How does an antibody hold a small greasy patch surrounded by negative charge? It has to cover exposed leucines and isoleucines while accommodating carboxylates that are costly to take out of water. That is the problem posed by our target, a carrier domain-containing protein from Streptomycetaceae, of which this may be a single domain.

Here is the target: MDTPTLEGEIREFVLATVIDEMSLLTSRDGITDESPVTVEGLELDSLSLIELTLRLESRFGVEIPDADIEPLASLNLGQLVAEVARRGAKA

And here is our starting antibody Fv: VH: EVQLVESGGGLVKPGGSLRLSCAASGFTFSDYLMHWVRQTPEKRLEWVATIFRQGSKKYFPDSVKGRFTISRDNAKNSLYLQMNSLRAEDTAVYYCARLPGFPKPGSYDDIDVWGQGTTVTVSS VL: DIVMTQTPLSLSVTPGQPASISCKSSQRLLDSGGKPRLNWYLQKPGQSPQLLIYYVSNRASGVPDRFSGSGSGTDFTLKISRVEAEDVGVYYCMQGSHLPLTFGGGTKVEIK

Predicted structure:
Amino acid sequence: MDTPTLEGEIREFVLATVIDEMSLLTSRDGITDESPVTVEGLELDSLSLIELTLRLESRFGVEIPDADIEPLASLNLGQLVAEVARRGAKA
Amino acid sequence: EVQLVESGGGLVKPGGSLRLSCAASGFTFSDYLMHWVRQTPEKRLEWVATIFRQGSKKYFPDSVKGRFTISRDNAKNSLYLQMNSLRAEDTAVYYCARLPGFPKPGSYDDIDVWGQGTTVTVSS
Amino acid sequence: DIVMTQTPLSLSVTPGQPASISCKSSQRLLDSGGKPRLNWYLQKPGQSPQLLIYYVSNRASGVPDRFSGSGSGTDFTLKISRVEAEDVGVYYCMQGSHLPLTFGGGTKVEIK
């Protein structure tokens, strides 16, 4: 049985949160690492992005200060996942 | 039933301070973002503050940033607004509100709840 | 800050006739799940605001189906298919897609 990668776990958490908890998307169809975090991608707005970062902090033990949240809005999914991993996320 | 009850309003001179309180009941308070919204004498609605579930993330418009502080005590189901350096333009009815954070359409948890409001008058 | 402009500022409506209120944002609102976080509230005389419509077009629980919302981008509309006496009050739109959260200036609806 393959061991999930850290980035794989982060990606699955983000998608599950956006689909199952926030209902911003109905499915992952058409979503790739190139999908924007906001419009025409994950569809996060200001409040939902902030909430997602809080959930990421809690689940993976990372810190995302308020000043760092707005820049995340310009990323795609792959870049977001990499940034969370870079901040020391733990499975 | 879901209820929000504000208190602490009153008459205060410019430069003064007031602390508003909001008592929440009928829902799991710690699961929700909470807001203060005010209504001016001209009947304009203005967002004043937001606090996230953990209480560590707080947001304000420029008009009150640095003068107002929001806090919550999840154990007491209470929300607070500390208002300092009050100005005449802060005169308003202040509402405590639970606004939808991440609603599924049609979900009961997706419904805004507003309190009855508490009046703050800033006048010489 | 995103400015929300409501028109008209007031309406005087014969009971049973339709009413329409426009809300225009100063810039395109971010879509959350395909619709922006654009809400409509009614404040009846002597009461606090109450939610009518959320995410542009979803009626809040208990809101009659004579209320409907529509729009996209910068242009949003609340319609009342047949105005009743209980619909009197001030209607506000609000956008929650961008901080700071901003409200329209209000539209007063009266029965003539």
């Amino acid at each position: 049985m393959d061991t999930p990668t850290l980035e794989g776990e982060i990606r699955e958490f983000v998608l599950a949160t956006v689909i199952d908890e926030m209902s911003l998307l109905t499915s992952r169809d058409g979503i790739t690492d190139e999908s924007p975090v906001t419009v025409e991608g994950l569809e996060l707005d200001s409040l939902s992005l902030i909430e997602l970062t809080l959930r990421l902090e809690s689940r993976f033990g990372v810190e995302i200060p308020d000043a760092d949240i707005e820049p995340l809005a310009s990323l795609n999914l792959g870049q977001l996942v990499a940034e969370v991993a870079r901040r020391g996320a733990k499975a | 039933e879901v209820q929000l009850v504000e208190s602490g309003g009153g008459l205060v001179k410019p430069g003064g301070s007031l602390r508003l309180s909001c008592a929440a009941s009928g829902f799991t308070f710690s699961d929700y973002l909470m807001h203060w919204v005010r209504q001016t004498p001209e009947k304009r609605l203005e967002w004043v503050a937001t606090i996230f579930r953990q209480g560590s993330k707080k947001y304000f418009p420029d008009s009150v940033k640095g003068r107002f502080t929001i806090s919550r005590d999840n154990a007491k189901n209470s929300l607070y607004l500390q208002m300092n350096s009050l100005r005449a333009e802060d005169t308003a009815v202040y509402y405590c509100a639970r606004l939808p954070g991440f609603p599924k359409p049609g979900s009961y948890d997706d419904i805004d709840v507003w309190g009855q409001g508490t009046t703050v008058t800033v006048s010489s | 800050d995103i400015v929300m402009t409501q028109t008209p500022l007031s309406l005087s409506v014969t009971p049973g006739q339709p009413a329409s209120i426009s809300c225009k944002s100063s810039q395109r609102l971010l879509d959350s799940g395909g619709k922006p976080r654009l809400n409509w509230y009614l404040q009846k005389p002597g009461q606090s605001p109450q939610l009518l419509i959320y995410y542009v077009s979803n009626r809040a629980s208990g809101v009659p189906d004579r209320f409907s919302g529509s729009g996209s981008g910068t242009d949003f509309t609340l319609k009342i298919s047949r105005v009743e006496a209980e619909d009197v009050g001030v209607y506000y739109c609000m956008q929650g897609s961008h901080l700071p959260l901003t409200f329209g200036g209000g539209t007063k609806v009266e029965i003539k």

Antibody residues carry HC or LC for the heavy or light chain, and unprefixed residues belong to the target. Numbering is sequential along each chain. Every structure and binding outcome we discuss is computed by a prediction model, not measured. Each design makes one swap in the parent sequence, meaning the best sequence so far.

## Design 1: LC R37H

We begin with LC R37H, and the modelled interaction gets much weaker. LC Arg37, in CDR-L1, forms a salt bridge with the target's Asp45. Histidine, shorter and mostly neutral, probably cannot replace it, though this variant yields no reliable structure to inspect.

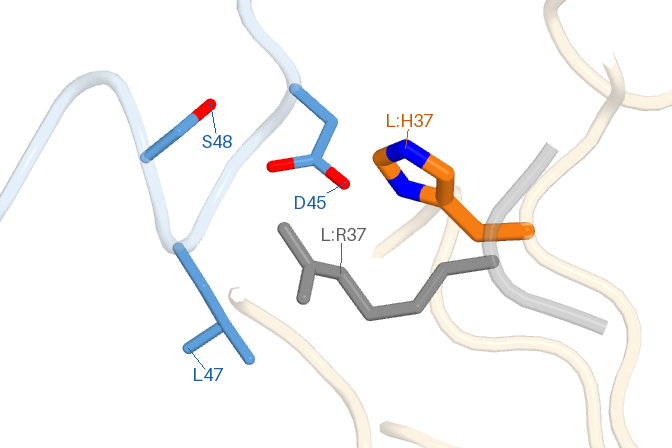
LC R37H is overlaid on the parent's pose, with the old side chain gray, the new one orange, and target Asp45, Leu47 and Ser48 blue. The close-ups each come from a single predicted structure, whose polar contacts are dashed; the discussion ignores those that don't recur across predictions.

## Design 2: LC L30D

In the same loop, LC L30D is predicted to impair binding. The leucine rests against Val39 and Asp45. The new pose is uncertain, but aspartate would plausibly trade that packing for charge repulsion.

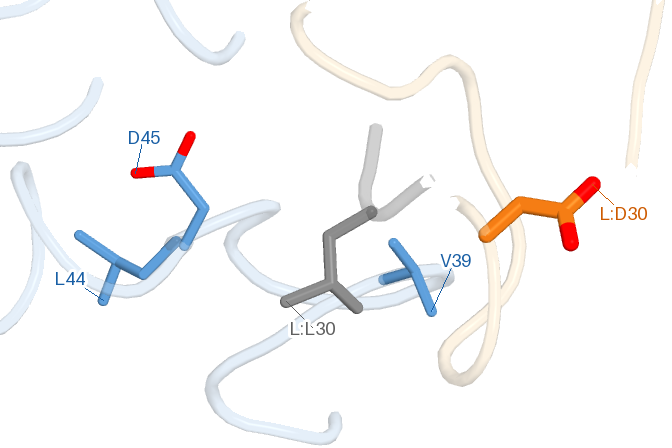
LC L30D appears beside target Val39, Leu44 and Asp45.

## Design 3: HC R53T

Over in CDR-H2, HC R53T weakens the modelled interaction. The arginine pairs with Glu51 but also sits near the positive Arg55. The variant cannot be placed confidently, so we only infer that the salt bridge outweighs the repulsion.

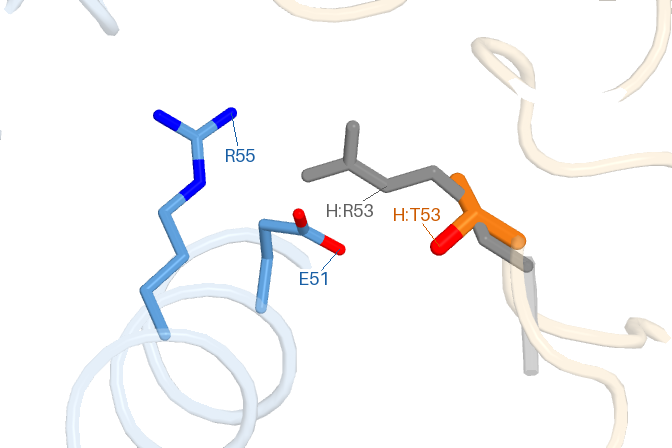
HC R53T is shown with target Glu51 and Arg55.

## Design 4: HC K57R

HC K57R, also in CDR-H2, is predicted to improve binding. Lysine lies against Leu54 and Ile69, hydrogen-bonds to the Ile64 backbone and pairs with Asp66. Arginine keeps all of this, adding contact with Ile50 and a salt bridge to the target's Glu57. Its broad guanidinium group seems suited to reaching several partners at once. We carry this swap forward.

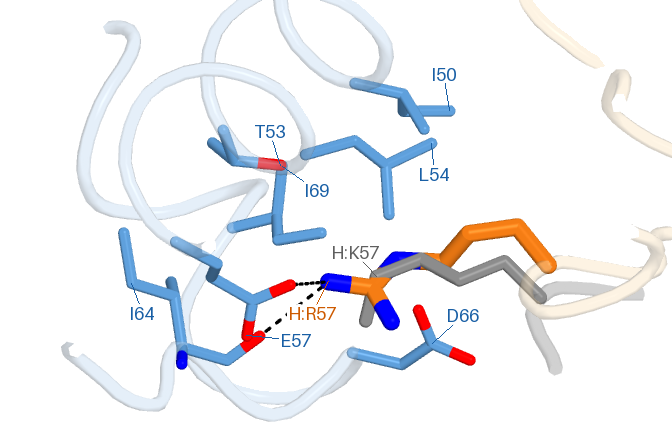
HC K57R sits among target Ile50, Leu54, Glu57, Ile64, Asp66 and Ile69.

## Design 5: HC R57Y

At that same position, HC R57Y is predicted to be severely damaging. No trustworthy pose emerges, but an uncharged ring cannot reproduce the salt bridges to the target's Glu57 and Asp66, which likely accounts for the loss.

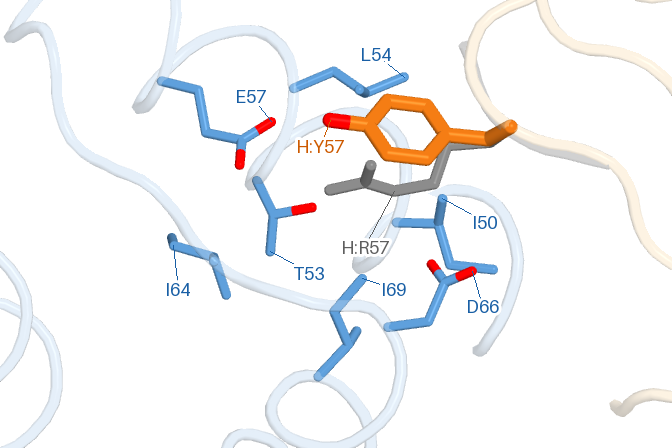
HC R57Y is overlaid on the parent's pose near target Leu54, Glu57 and Asp66.

## Design 6: LC G33W

With LC G33W in CDR-L1, the modelled interaction gets weaker. Glycine only grazes Leu24 and Glu43, whereas tryptophan settles against Leu24. Elsewhere, HC Arg57 loses its bridge to Asp66, and HC Pro105 loses contact with Glu21. Perhaps accommodating the bulky ring shifts the antibody.

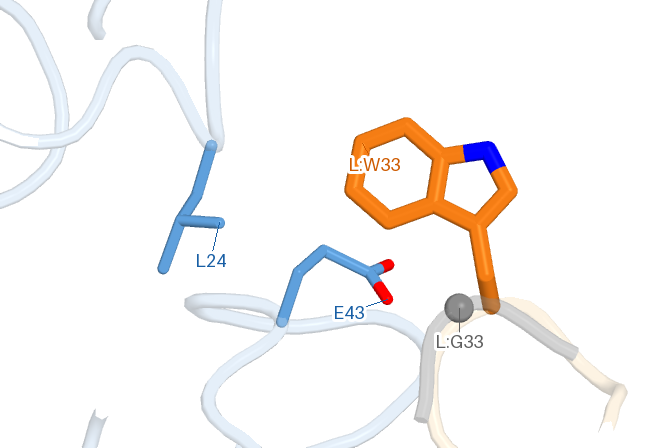
LC G33W is shown near target Leu24 and Glu43, with the parent overlaid on the new pose.

## Design 7: LC G96E

LC G96E in CDR-L3 is predicted to be tolerated, without benefit. Both residues merely brush Asp45 and Leu47, so the added charge may hardly be felt. LC Leu30 gains contact with Val39, and LC Leu101 with Leu47, but the parent sequence stays.

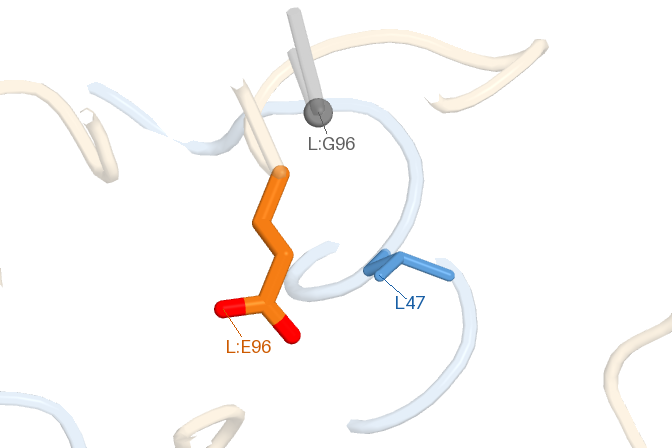
LC G96E appears next to target Leu47.

## Design 8: LC L101I

Predicted binding is essentially unchanged by LC L101I, and we leave it behind. This CDR-L3 leucine scarcely reaches Leu47, and isoleucine makes no consistent contact, so there is apparently little to lose.

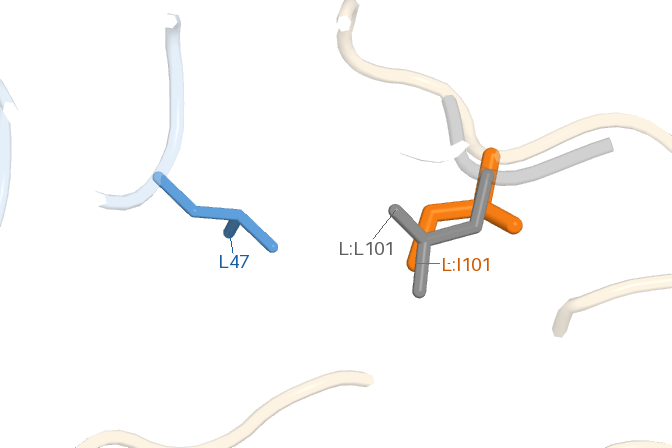
LC L101I is drawn with target Leu47.

## Design 9: LC H98W

Still in CDR-L3, LC H98W makes the modelled interaction stronger. Histidine just skims Ser46, while the larger indole spreads across Thr38, Val39 and Asp45. Its neighbour LC Leu99 gains packing and a backbone hydrogen bond with Ser46. These gains appear to outweigh losing the same two heavy-chain contacts as in design 6, so those losses alone need not be decisive. The tryptophan joins the parent sequence.

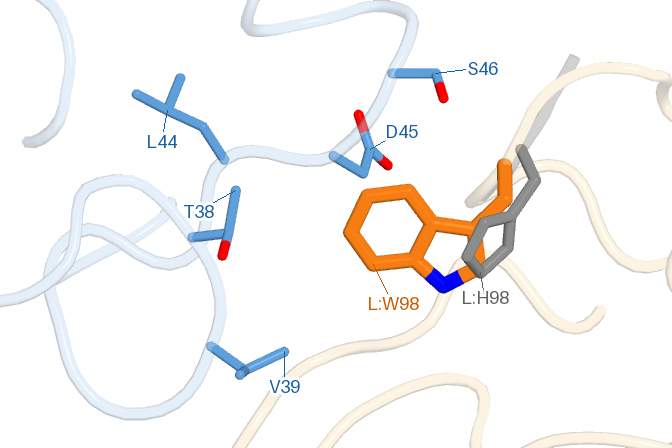
LC H98W faces target Thr38, Val39, Asp45 and Ser46.

## Design 10: LC D31L

LC D31L in CDR-L1 leaves the modelled interaction about level. Aspartate lies against Glu40, acid beside acid, and leucine keeps the contact without the repulsion. You might expect a gain, and the contacts do not explain its absence. We keep aspartate.

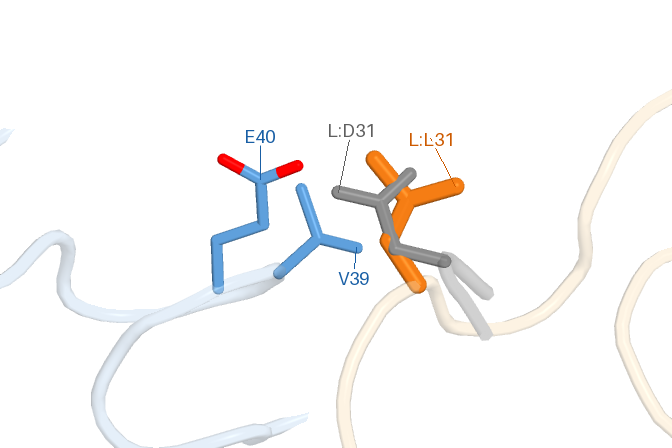
LC D31L is shown beside target Val39 and Glu40.

## Design 11: HC F102Q

In CDR-H3, HC F102Q is predicted to be tolerated. Phenylalanine covers Met22, Ser48 and Glu51, while glutamine finds no lasting partner. HC Pro103 picks up Ser48, which may compensate. With no net gain, the swap is not retained.

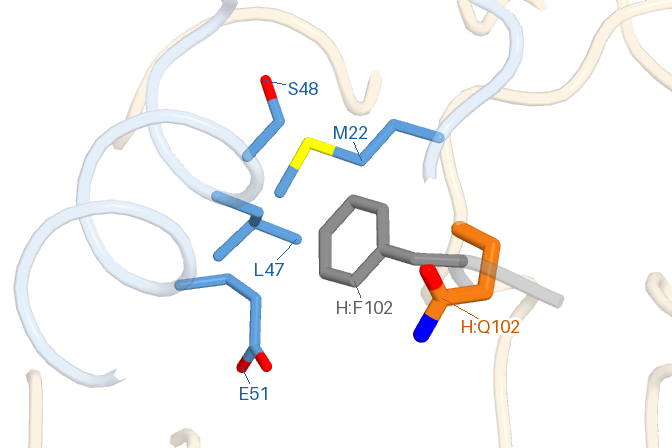
HC F102Q appears with target Met22, Leu47, Ser48 and Glu51.

## Design 12: LC W98R

The modelled interaction weakens with LC W98R. Tryptophan's packing across Thr38, Val39 and Asp45 gives way to glancing contacts with Ser46 and Glu70. Even on an acidic target, this spot seems to value a broad ring over a positive charge.

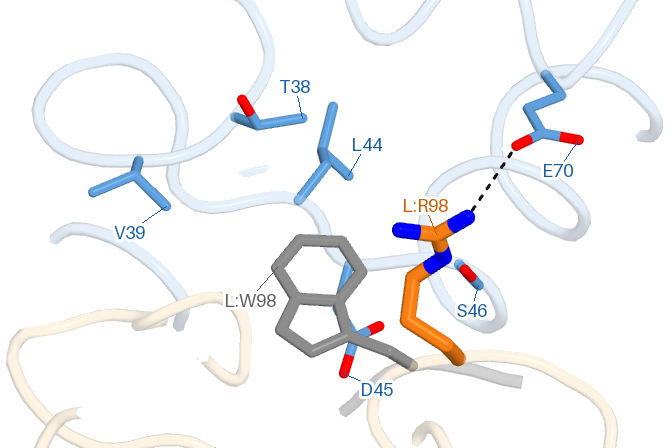
LC W98R is drawn among target Thr38, Val39, Asp45, Ser46 and Glu70.

## Design 13: LC L99N

Next door, LC L99N is predicted to impair binding sharply. Leucine touches Ser46 and makes a backbone hydrogen bond with it. Asparagine gives no dependable pose, so it remains a guess that the nonpolar side chain helps seat this loop.

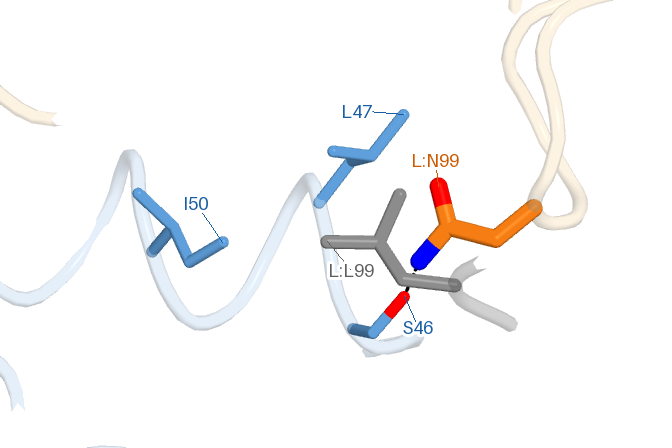
LC L99N sits near target Ser46, Leu47 and Ile50.

## Design 14: LC G33N

Back in CDR-L1, LC G33N is predicted to be advantageous. Glycine has no stable contact in this parent, and asparagine only brushes Leu24 and Glu43. However, LC Asp31 gains a hydrogen bond to the Glu40 backbone, and LC Lys35 gains one to the Ser23 backbone, although LC Asp31 also nears the like-charged Glu43. The benefit may be indirect, with a small polar residue shaping the loop as tryptophan did not. We keep it.

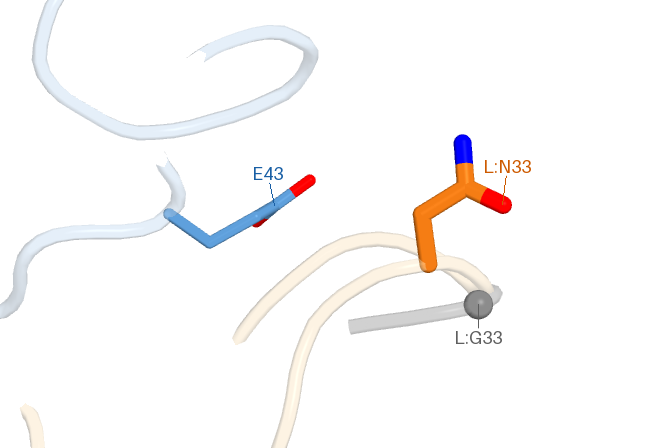
LC G33N is shown with target Glu43.

## Design 15: HC F52Y

HC F52Y adds one hydroxyl to CDR-H2, and the modelled interaction gets far weaker. Both rings cover Leu47, Ile50, Glu51 and Leu54. Tyrosine even hydrogen-bonds to the Leu47 backbone, and HC Phe102 gains contact with that residue. But HC Pro103 loses Leu24, and LC Lys35 loses its bond to Ser23. Burying a hydroxyl here may be costly, though the contacts do not fully explain so large a drop.

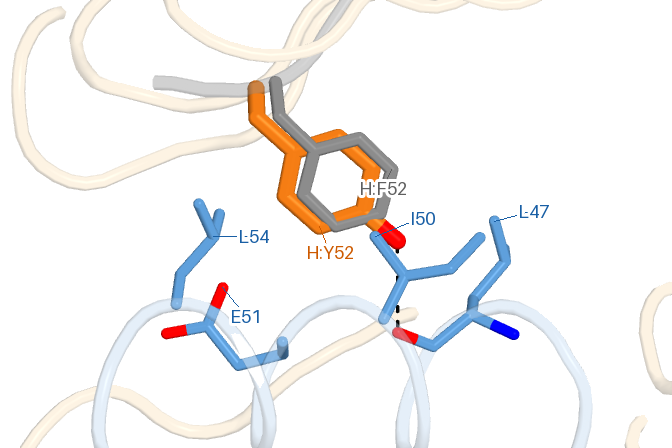
HC F52Y faces target Leu47, Ile50, Glu51 and Leu54.

## Design 16: LC D31L

LC D31L returns in the current parent sequence, where it is predicted to be damaging. Leucine preserves packing with Val39 and Glu40 and removes the repulsion, but both hydrogen bonds gained in design 14 disappear. A previously neutral swap now has a cost, probably because the loop has more to lose.

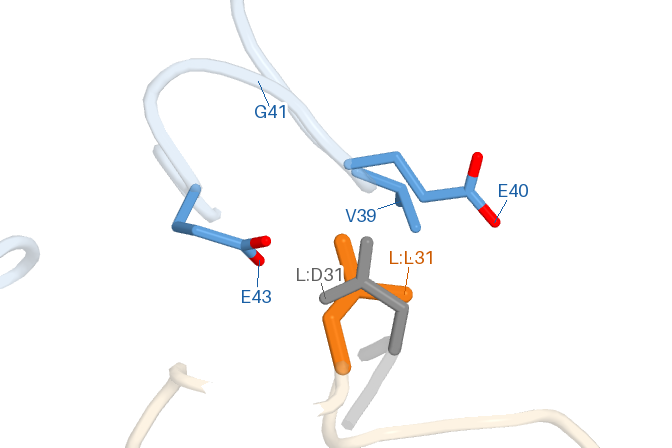
LC D31L appears beside target Val39, Glu40, Gly41 and Glu43.

## Design 17: LC L30F

LC L30F makes little difference to predicted binding. Leucine by now only grazes Val39, Glu43 and Leu44, while phenylalanine lies against Val39, Glu43 and Asp45. Meanwhile, LC Trp98 trades Ser46 for Val39, perhaps offsetting the added packing. Leucine stays.

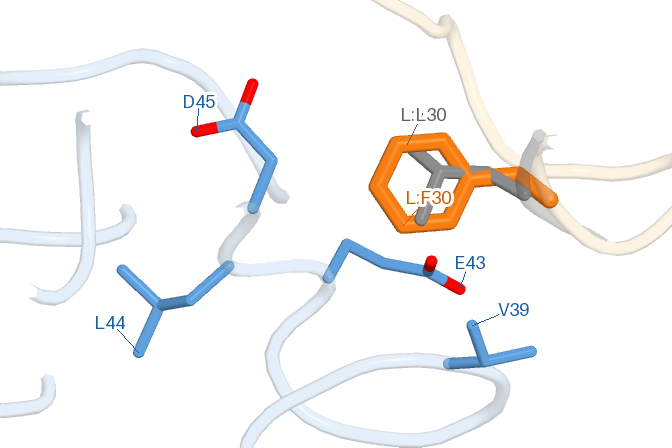
LC L30F is drawn with target Val39, Glu43, Leu44 and Asp45.

## Design 18: LC R37K

LC R37K is predicted to impair binding. Lysine keeps the Asp45 salt bridge but lies against that residue instead of Leu47. LC Asp31 loses its Val39 contact and Glu40 hydrogen bond, and HC Pro103 loses Leu24. New contacts from HC Pro105 to Glu21 and LC Leu30 to Val39 apparently fail to compensate. Arginine's shape seems to matter alongside its charge.

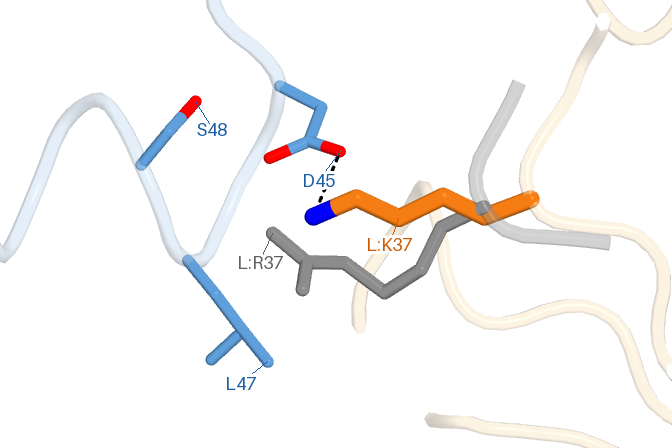
LC R37K sits beside target Asp45, Leu47 and Ser48.

## What this target asks for

Our best design combines HC K57R, LC H98W and LC G33N, and its modelled interaction is much stronger than the starting antibody's.

Here is its sequence: VH: EVQLVESGGGLVKPGGSLRLSCAASGFTFSDYLMHWVRQTPEKRLEWVATIFRQGSRKYFPDSVKGRFTISRDNAKNSLYLQMNSLRAEDTAVYYCARLPGFPKPGSYDDIDVWGQGTTVTVSS VL: DIVMTQTPLSLSVTPGQPASISCKSSQRLLDSNGKPRLNWYLQKPGQSPQLLIYYVSNRASGVPDRFSGSGSGTDFTLKISRVEAEDVGVYYCMQGSWLPLTFGGGTKVEIK

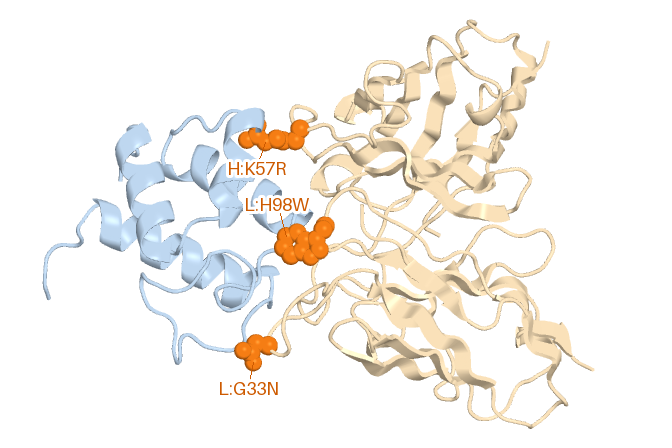
The whole complex shows the target in pale blue and the antibody in pale orange, with HC K57R, LC H98W and LC G33N as orange spheres.

The predictions favor a nonpolar ring, HC Phe52, over Leu47, Ile50 and Leu54, with arginines meeting the surrounding acids: HC Arg53 at Glu51, HC Arg57 at Glu57 and LC Arg37 at Asp45. Around Ser46, they favor the broad aromatic LC Trp98 and the nonpolar LC Leu99. In CDR-L1, they prefer the small polar LC Asn33 together with the hydrogen-bonding LC Asp31. HC Tyr59 and LC Ser97 add hydrogen bonds to Asp66 and Ser46 respectively, though neither is tested by a swap.

The same predictions advise against a hydroxyl on HC Phe52, an acid in place of LC Leu30, a bulky ring at LC position 33, and replacing those three arginines, even when the charge is kept. Judge each swap in its current surroundings, because extra contact alone does not guarantee stronger predicted binding.